# Minibinder mutations against an ECF sigma factor

The target is an RNA polymerase sigma-70 factor of the ECF subfamily, from Actinomycetes.

Target sequence: MGSAENEGRAGDGGRGGRSMDAESARWVRALSADGEAYEEATGRLHALLLRIAYAELNRRGSRHGITGPELDDLAHQAAADALLSITRKIGDFRGDSRFTTWAYKFVMHEVSSKLGRHFWRTAGVQLDPEAWERLPDRLGADPVRQSEARELVAALREAVDEELTERQRRVFTALAVNGVDADTLAAELGTNRNALYKTMFDARRKLRARLAANGHLPLTTARRS

Starting binder: SDDDDDVTEEEKRAARELVREARELARELYEEADEQGADPELISLAFAAERLARILKHIYNVD

All structures and binding outcomes here are computed predictions, with no experiment behind them.

## Along the two binder helices

Mutant 1 carries p.Glu11Arg, p.Leu18Ser and p.Asp34Tyr in binder helix 1. Glu11 rests against target Leu217, Leu18 grazes target Leu152, and Asp34 forms a salt bridge to target Arg98 and hydrogen bonds to target Thr100 and Tyr104. Is predicted binding diminished?

Result: No, it is about the same, and the starting binder remains the current lead. Arg11 adds target Ala212, Ser18 bonds to the backbone of target Leu219, and Tyr34 bonds to target Glu23. These gains may offset the lost polar network.

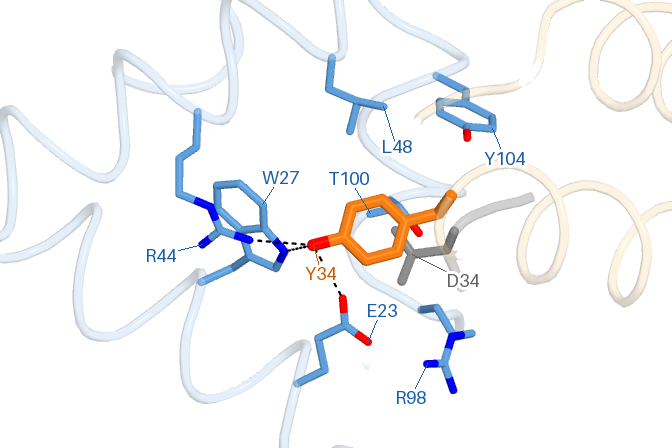
The p.Asp34Tyr site, with the old side chain gray, the new one orange, and target residues including Glu23, Arg98 and Tyr104 blue. The close-ups each come from a single predicted structure, whose polar contacts are dashed; a bond that most other predictions lack is treated as absent in the text.

Mutant 2 carries p.Arg51Thr and p.Leu52Phe in helix 2. Arg51 touches target Val177, and Leu52 touches target Trp132 and Leu135. True or false: predicted binding falls below the current lead's?

Result: False; it is predicted to bind better, and both mutations are kept. Thr51 adds target Trp132, while Phe52 adds target Leu139, Leu152, Val153 and Leu156. The larger ring probably fills this hydrophobic pocket more fully, though neither mutation is tested alone.

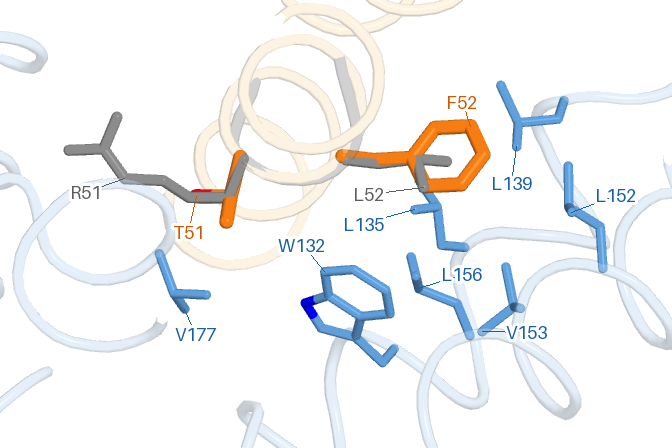
Mutations p.Arg51Thr and p.Leu52Phe with target Trp132, Leu139, Leu152 and Val177.

Mutant 3 carries p.Asp5Asn in the N-terminal loop and p.Glu31Phe in helix 1. Asp5 grazes target Arg204, and the backbone of Glu31 bonds to target Arg98. Is modelled binding tightened or loosened?

Result: Loosened, by the look of it. Neither new residue holds a steady contact, and binder Asp34 and Arg54 lose some packing. The contacts offer no clear cause.

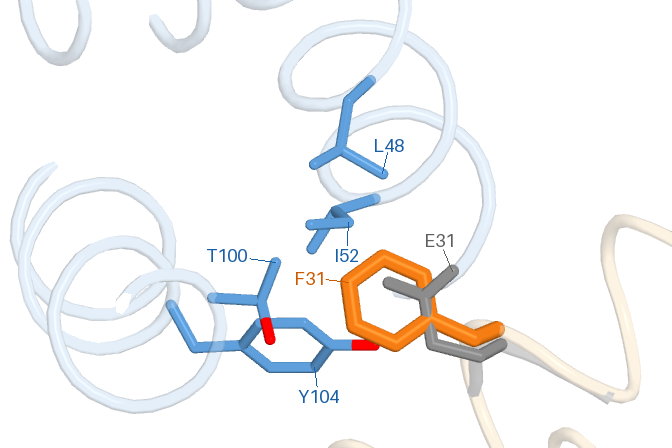
The p.Glu31Phe site with target Thr100 and Tyr104, the old binder overlaid on the new pose.

Mutant 4 spans both helices with p.Leu25Arg, p.Leu45Ala and p.Ala48Asn. Leu25 lies against target Arg138 and Leu139, and Leu45 against target Ala131, Arg134 and Leu135, a stretch that Ala48 only brushes. Is predicted binding diminished?

Result: No, it is enhanced, and this becomes the current lead. Arg25 and Asn48 hydrogen-bond to the target backbone at Arg138 and Arg134 respectively, and Ala45 touches target Arg138. Exposed backbone here plausibly suits hydrogen-bond donors, but the gain belongs to the mutations as a group.

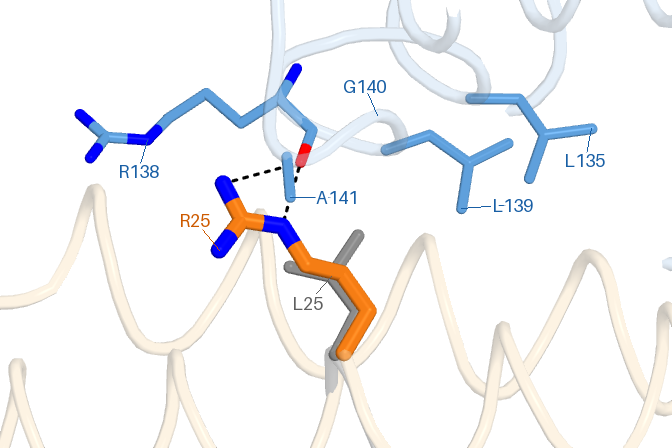
The p.Leu25Arg site with target Arg138, Leu139 and Ala141.

## The hydrophobic face of helix 2

Mutant 5 carries p.Glu10Arg and p.Phe47Tyr. Glu10, in helix 1, grazes target Pro218, while Phe47 sits against target Met108, His109 and Ser112. True or false: the binder is predicted to lose some of its hold?

Result: False; it is predicted to bind just as well, and the lead stands. Arg10 finds no steady partner. Tyr47 keeps the same neighbours, suggesting room for the added hydroxyl.

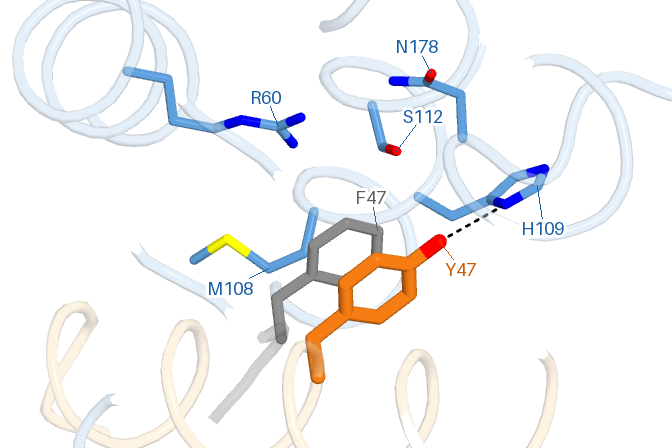
The p.Phe47Tyr site with target Met108, His109 and Ser112.

Mutant 6 carries p.Glu17Asp and p.Phe52Asn. Glu17, in helix 1, forms a salt bridge with target Arg224, and Phe52 occupies the pocket around target Leu152. Is modelled binding tightened or loosened?

Result: Loosened, it appears. Asp17 loses the salt bridge, Asn52 scarcely reaches the target, and the binder shifts. A small polar amide is probably a poor substitute for a ring among leucines and valine, though Asp17 may contribute.

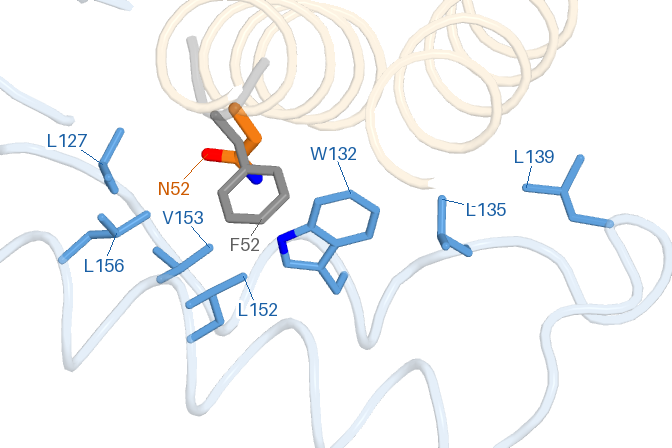
The p.Phe52Asn site with target Leu139, Leu152, Val153 and Leu156.

Mutant 7 carries p.Phe47Trp, p.Arg54Lys and p.Ile55Gln. Phe47 contacts target Met108, His109 and Ser112, and Arg54 bonds to the target backbone at Ala176 and Val177. Ile55 nestles among target Trp132, Leu156, Ala176 and Val177. Is predicted binding diminished?

Result: Yes, greatly. The binder moves, Trp47 loses target His109, and Lys54 gives up the backbone bonds. Gln55 lies among target Leu127, Leu156, Phe172 and Val177. Burying its amide in such nonpolar surroundings is likely costly, although that effect is not isolated.

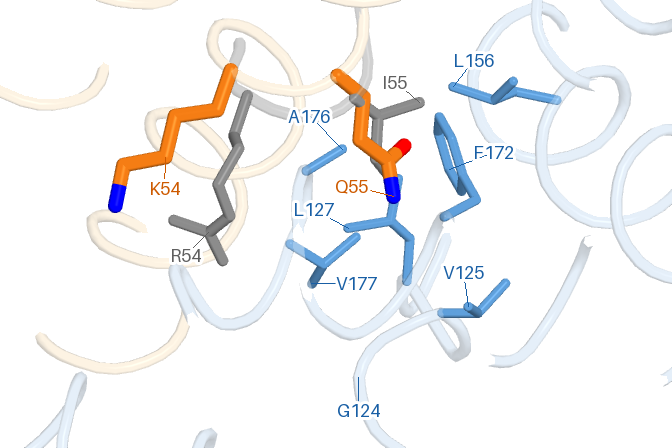
Mutations p.Ile55Gln and p.Arg54Lys with target Leu156, Phe172, Ala176 and Val177.

## The N-terminal loop and the interface rim

Mutant 8 carries p.Val7Glu and p.Glu50Gln. Val7, in the loop, leans on target Arg208, and Glu50, in helix 2, grazes target Lys105. True or false: this mutant is predicted to bind less well than the current lead?

Result: False; predicted binding is about equal, and the lead stays. Glu7 forms salt bridges with target Arg204 and Arg208, and Gln50 has no lasting contact. Binder Tyr30 loses packing against target Thr101 and Tyr104, perhaps cancelling any gain.

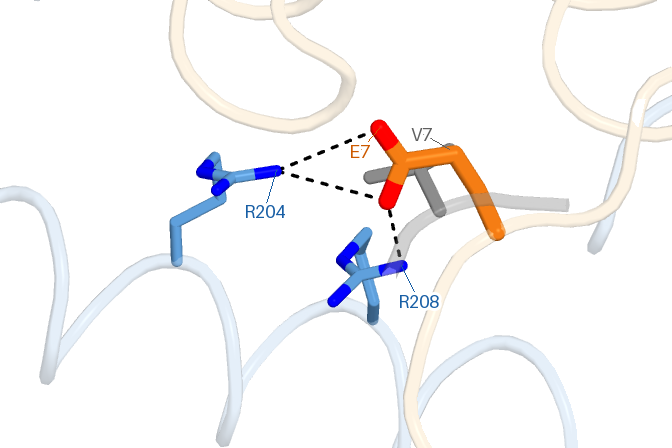
The p.Val7Glu site with target Arg204 and Arg208, the old binder overlaid on the new pose.

Mutant 9 carries p.Ala14Leu in helix 1 and p.Ala45Ile in helix 2. Ala14 touches target Pro218, and Ala45 touches target Arg138. Is modelled binding tightened or loosened?

Result: Seemingly neither, so both alanines stay. Leu14 meets target Leu217 instead, and Ile45 still meets target Arg138. The extra bulk appears to buy little useful packing.

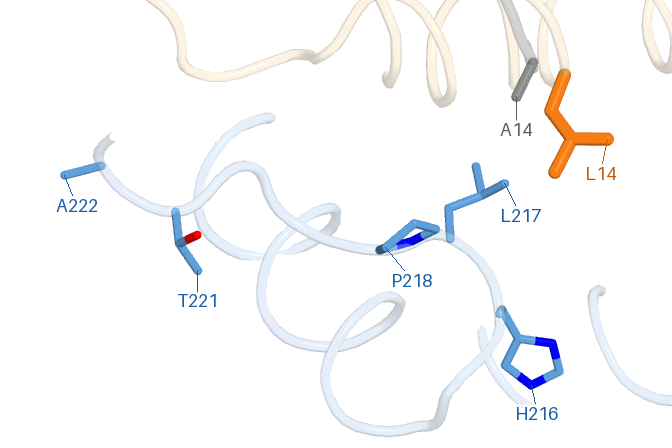
The p.Ala14Leu site with target Leu217 and Pro218.

Mutant 10 carries p.Asp6Ala, p.Glu31Tyr and p.Arg54Tyr. In the loop, Asp6 forms salt bridges with target Arg205 and Arg208. Glu31 brushes target Arg98 and Thr101, and Arg54 bonds to the backbone of target Ala176 and Val177. Is predicted binding diminished?

Result: No, it is undiminished, and the lead is unchanged. Ala6 and Tyr31 only skim the target, while Tyr54 rests on target Ala176 without hydrogen bonds. The lost polar links seem dispensable, perhaps because water competes for them.

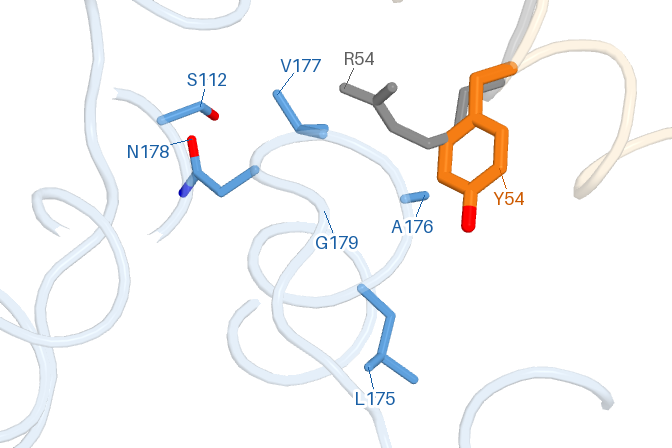
The p.Arg54Tyr site with target Ala176, Val177 and Gly179.

## The middle and tip of helix 2

Mutant 11 carries p.Asp6Gln, p.Asn48Met and p.Tyr60Ala. Asp6 pairs with target Arg205 and Arg208, Asn48 bonds to the backbone of target Arg134, and Tyr60 lies against target Arg208 and Leu217. True or false: predicted binding no longer matches the current lead's?

Result: True; it is predicted to bind less well. The binder shifts, Gln6 loses contact, Met48 keeps only its packing against target Leu135, and Ala60 hardly reaches target Arg208. Since mutant 10 tolerates losing Asp6, the missing ring or amide is the likelier cause.

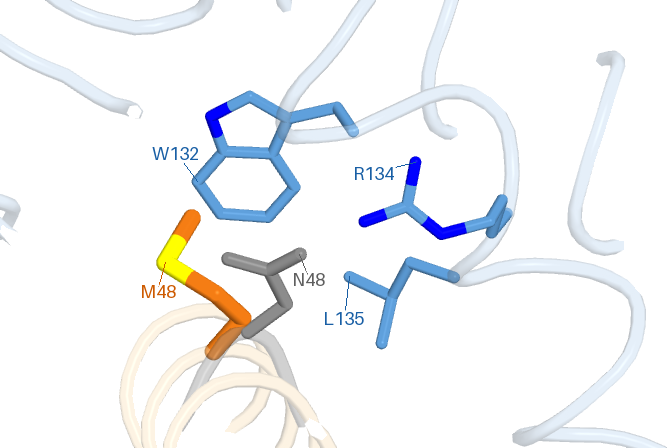
The p.Asn48Met site with target Trp132, Arg134 and Leu135.

Mutant 12 carries p.Ser44Glu and p.Ala45Trp. Ser44 hydrogen-bonds to target Glu56, and Ala45 touches target Arg138. Is modelled binding tightened or loosened?

Result: Loosened, by the look of it. Glu44 gains salt bridges with target Arg59 and Arg134 but sits close to the negative charge of target Glu56. Trp45 finds no steady contact. Repulsion, an ill-fitting indole, or both may outweigh the new bridges.

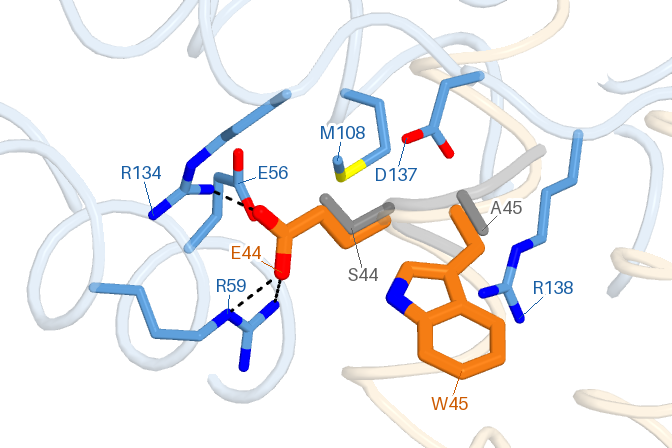
Mutations p.Ser44Glu and p.Ala45Trp with target Glu56, Arg59, Arg134 and Arg138.

Mutant 13 carries p.Glu32Tyr, p.Ile55Leu and p.Tyr60Ile. Glu32, in helix 1, has no steady partner. Ile55 contacts target Trp132, Leu156, Ala176 and Val177, and Tyr60 contacts target Arg208 and Leu217. Is predicted binding diminished?

Result: Yes, diminished. Tyr32 gains target Pro136 and Leu139, but the binder shifts. Leu55 trades target Trp132 for target Leu127 and Phe172, and Ile60 loses target Arg208. Both replacements are hydrophobic, so shape may also matter at these positions.

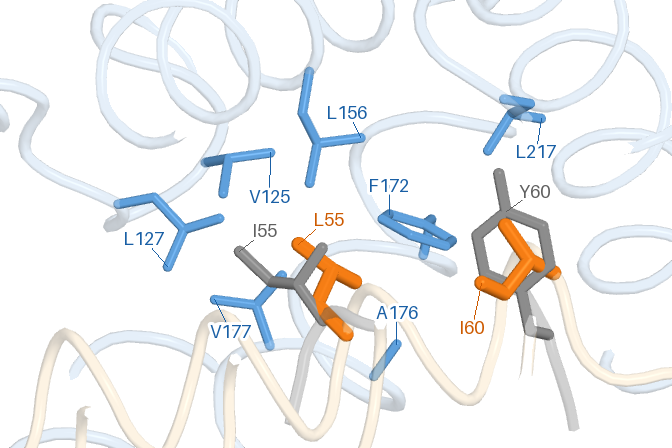
Mutations p.Ile55Leu and p.Tyr60Ile with target Leu156, Phe172, Val177 and Leu217.

Mutant 14 carries p.Leu29Asn, p.Asn48Gln and p.Tyr60Asn. Leu29, in helix 1, touches target Arg138. Asn48 bonds to the backbone of target Arg134, and Tyr60 rests on target Arg208 and Leu217. True or false: binding is expected to weaken?

Result: True; predicted binding is weaker. The binder moves, Asn29 loses contact, and the longer Gln48 touches target Ala131 without the backbone bond. Asn60 hydrogen-bonds to target Arg208, which apparently cannot make up for these losses and the missing ring.

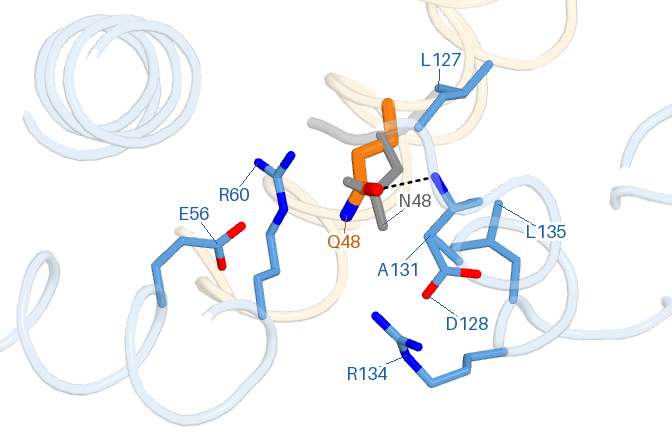
The p.Asn48Gln site with target Ala131, Arg134 and Leu135.

## Basic patches on the target

Mutant 15 carries p.Asp6Gly in the loop and p.Arg27Glu in helix 1. Asp6 pairs with target Arg205 and Arg208, while Arg27 has no steady contact. Is modelled binding tightened or loosened?

Result: Tightened, it appears, and both mutations are kept. Glu27 forms a salt bridge with target Lys105, and Gly6 retains only a backbone hydrogen bond to target Arg208. Reversing the charge near a lysine plausibly helps, though glycine's flexibility may contribute too.

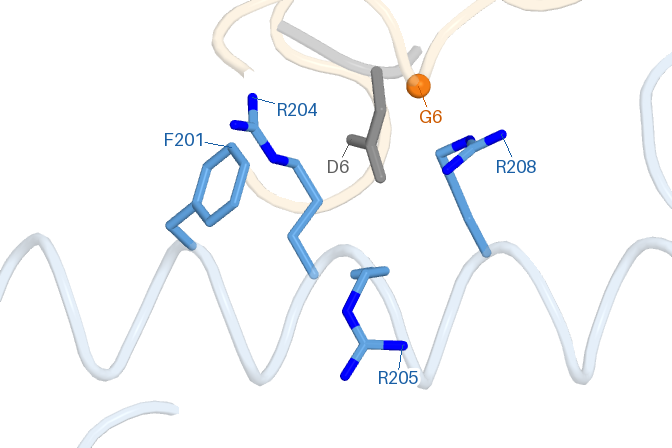
The p.Asp6Gly site with target Arg204, Arg205 and Arg208.

## The whole interface

The best design combines mutants 2, 4 and 15. Its interface is modelled with confidence, and it is predicted to bind far better than the starting binder.

Final binder: SDDDDGVTEEEKRAARELVREARERAEELYEEADEQGADPELISAAFNAETFARILKHIYNVD

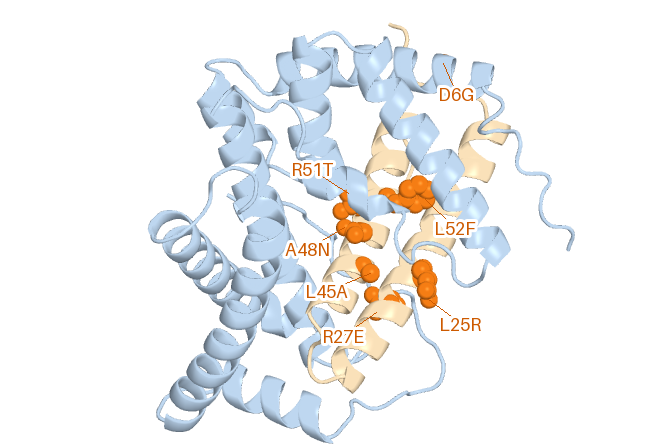
The final complex, with the target pale blue, the binder pale orange and side chains that differ from the start as orange spheres.

The predictions favor a hydrophobic face on binder helix 2, although every mutant combines mutations, so individual roles are inferred. That face puts aromatic Phe52 in the pocket of target Leu139, Leu152, Val153 and Leu156, branched Ile55 beside target Trp132 and Val177, and the ring of Tyr60 against target Arg208 and Leu217. Binder position 47 accepts Phe or Tyr.

Around this core, they favor binder Arg25 and Asn48 as hydrogen-bond donors to the target backbone, and an acid at binder position 27 facing target Lys105. Binder position 45 takes Ala or Ile, while the side-chain bonds at positions 6 and 54 appear optional.

They argue against polar amides at binder positions 52 and 55, removing the ring at 60, lengthening Asn48, and combining an acid at 44 with Trp at 45. Extra salt bridges alone are no assurance of better predicted binding.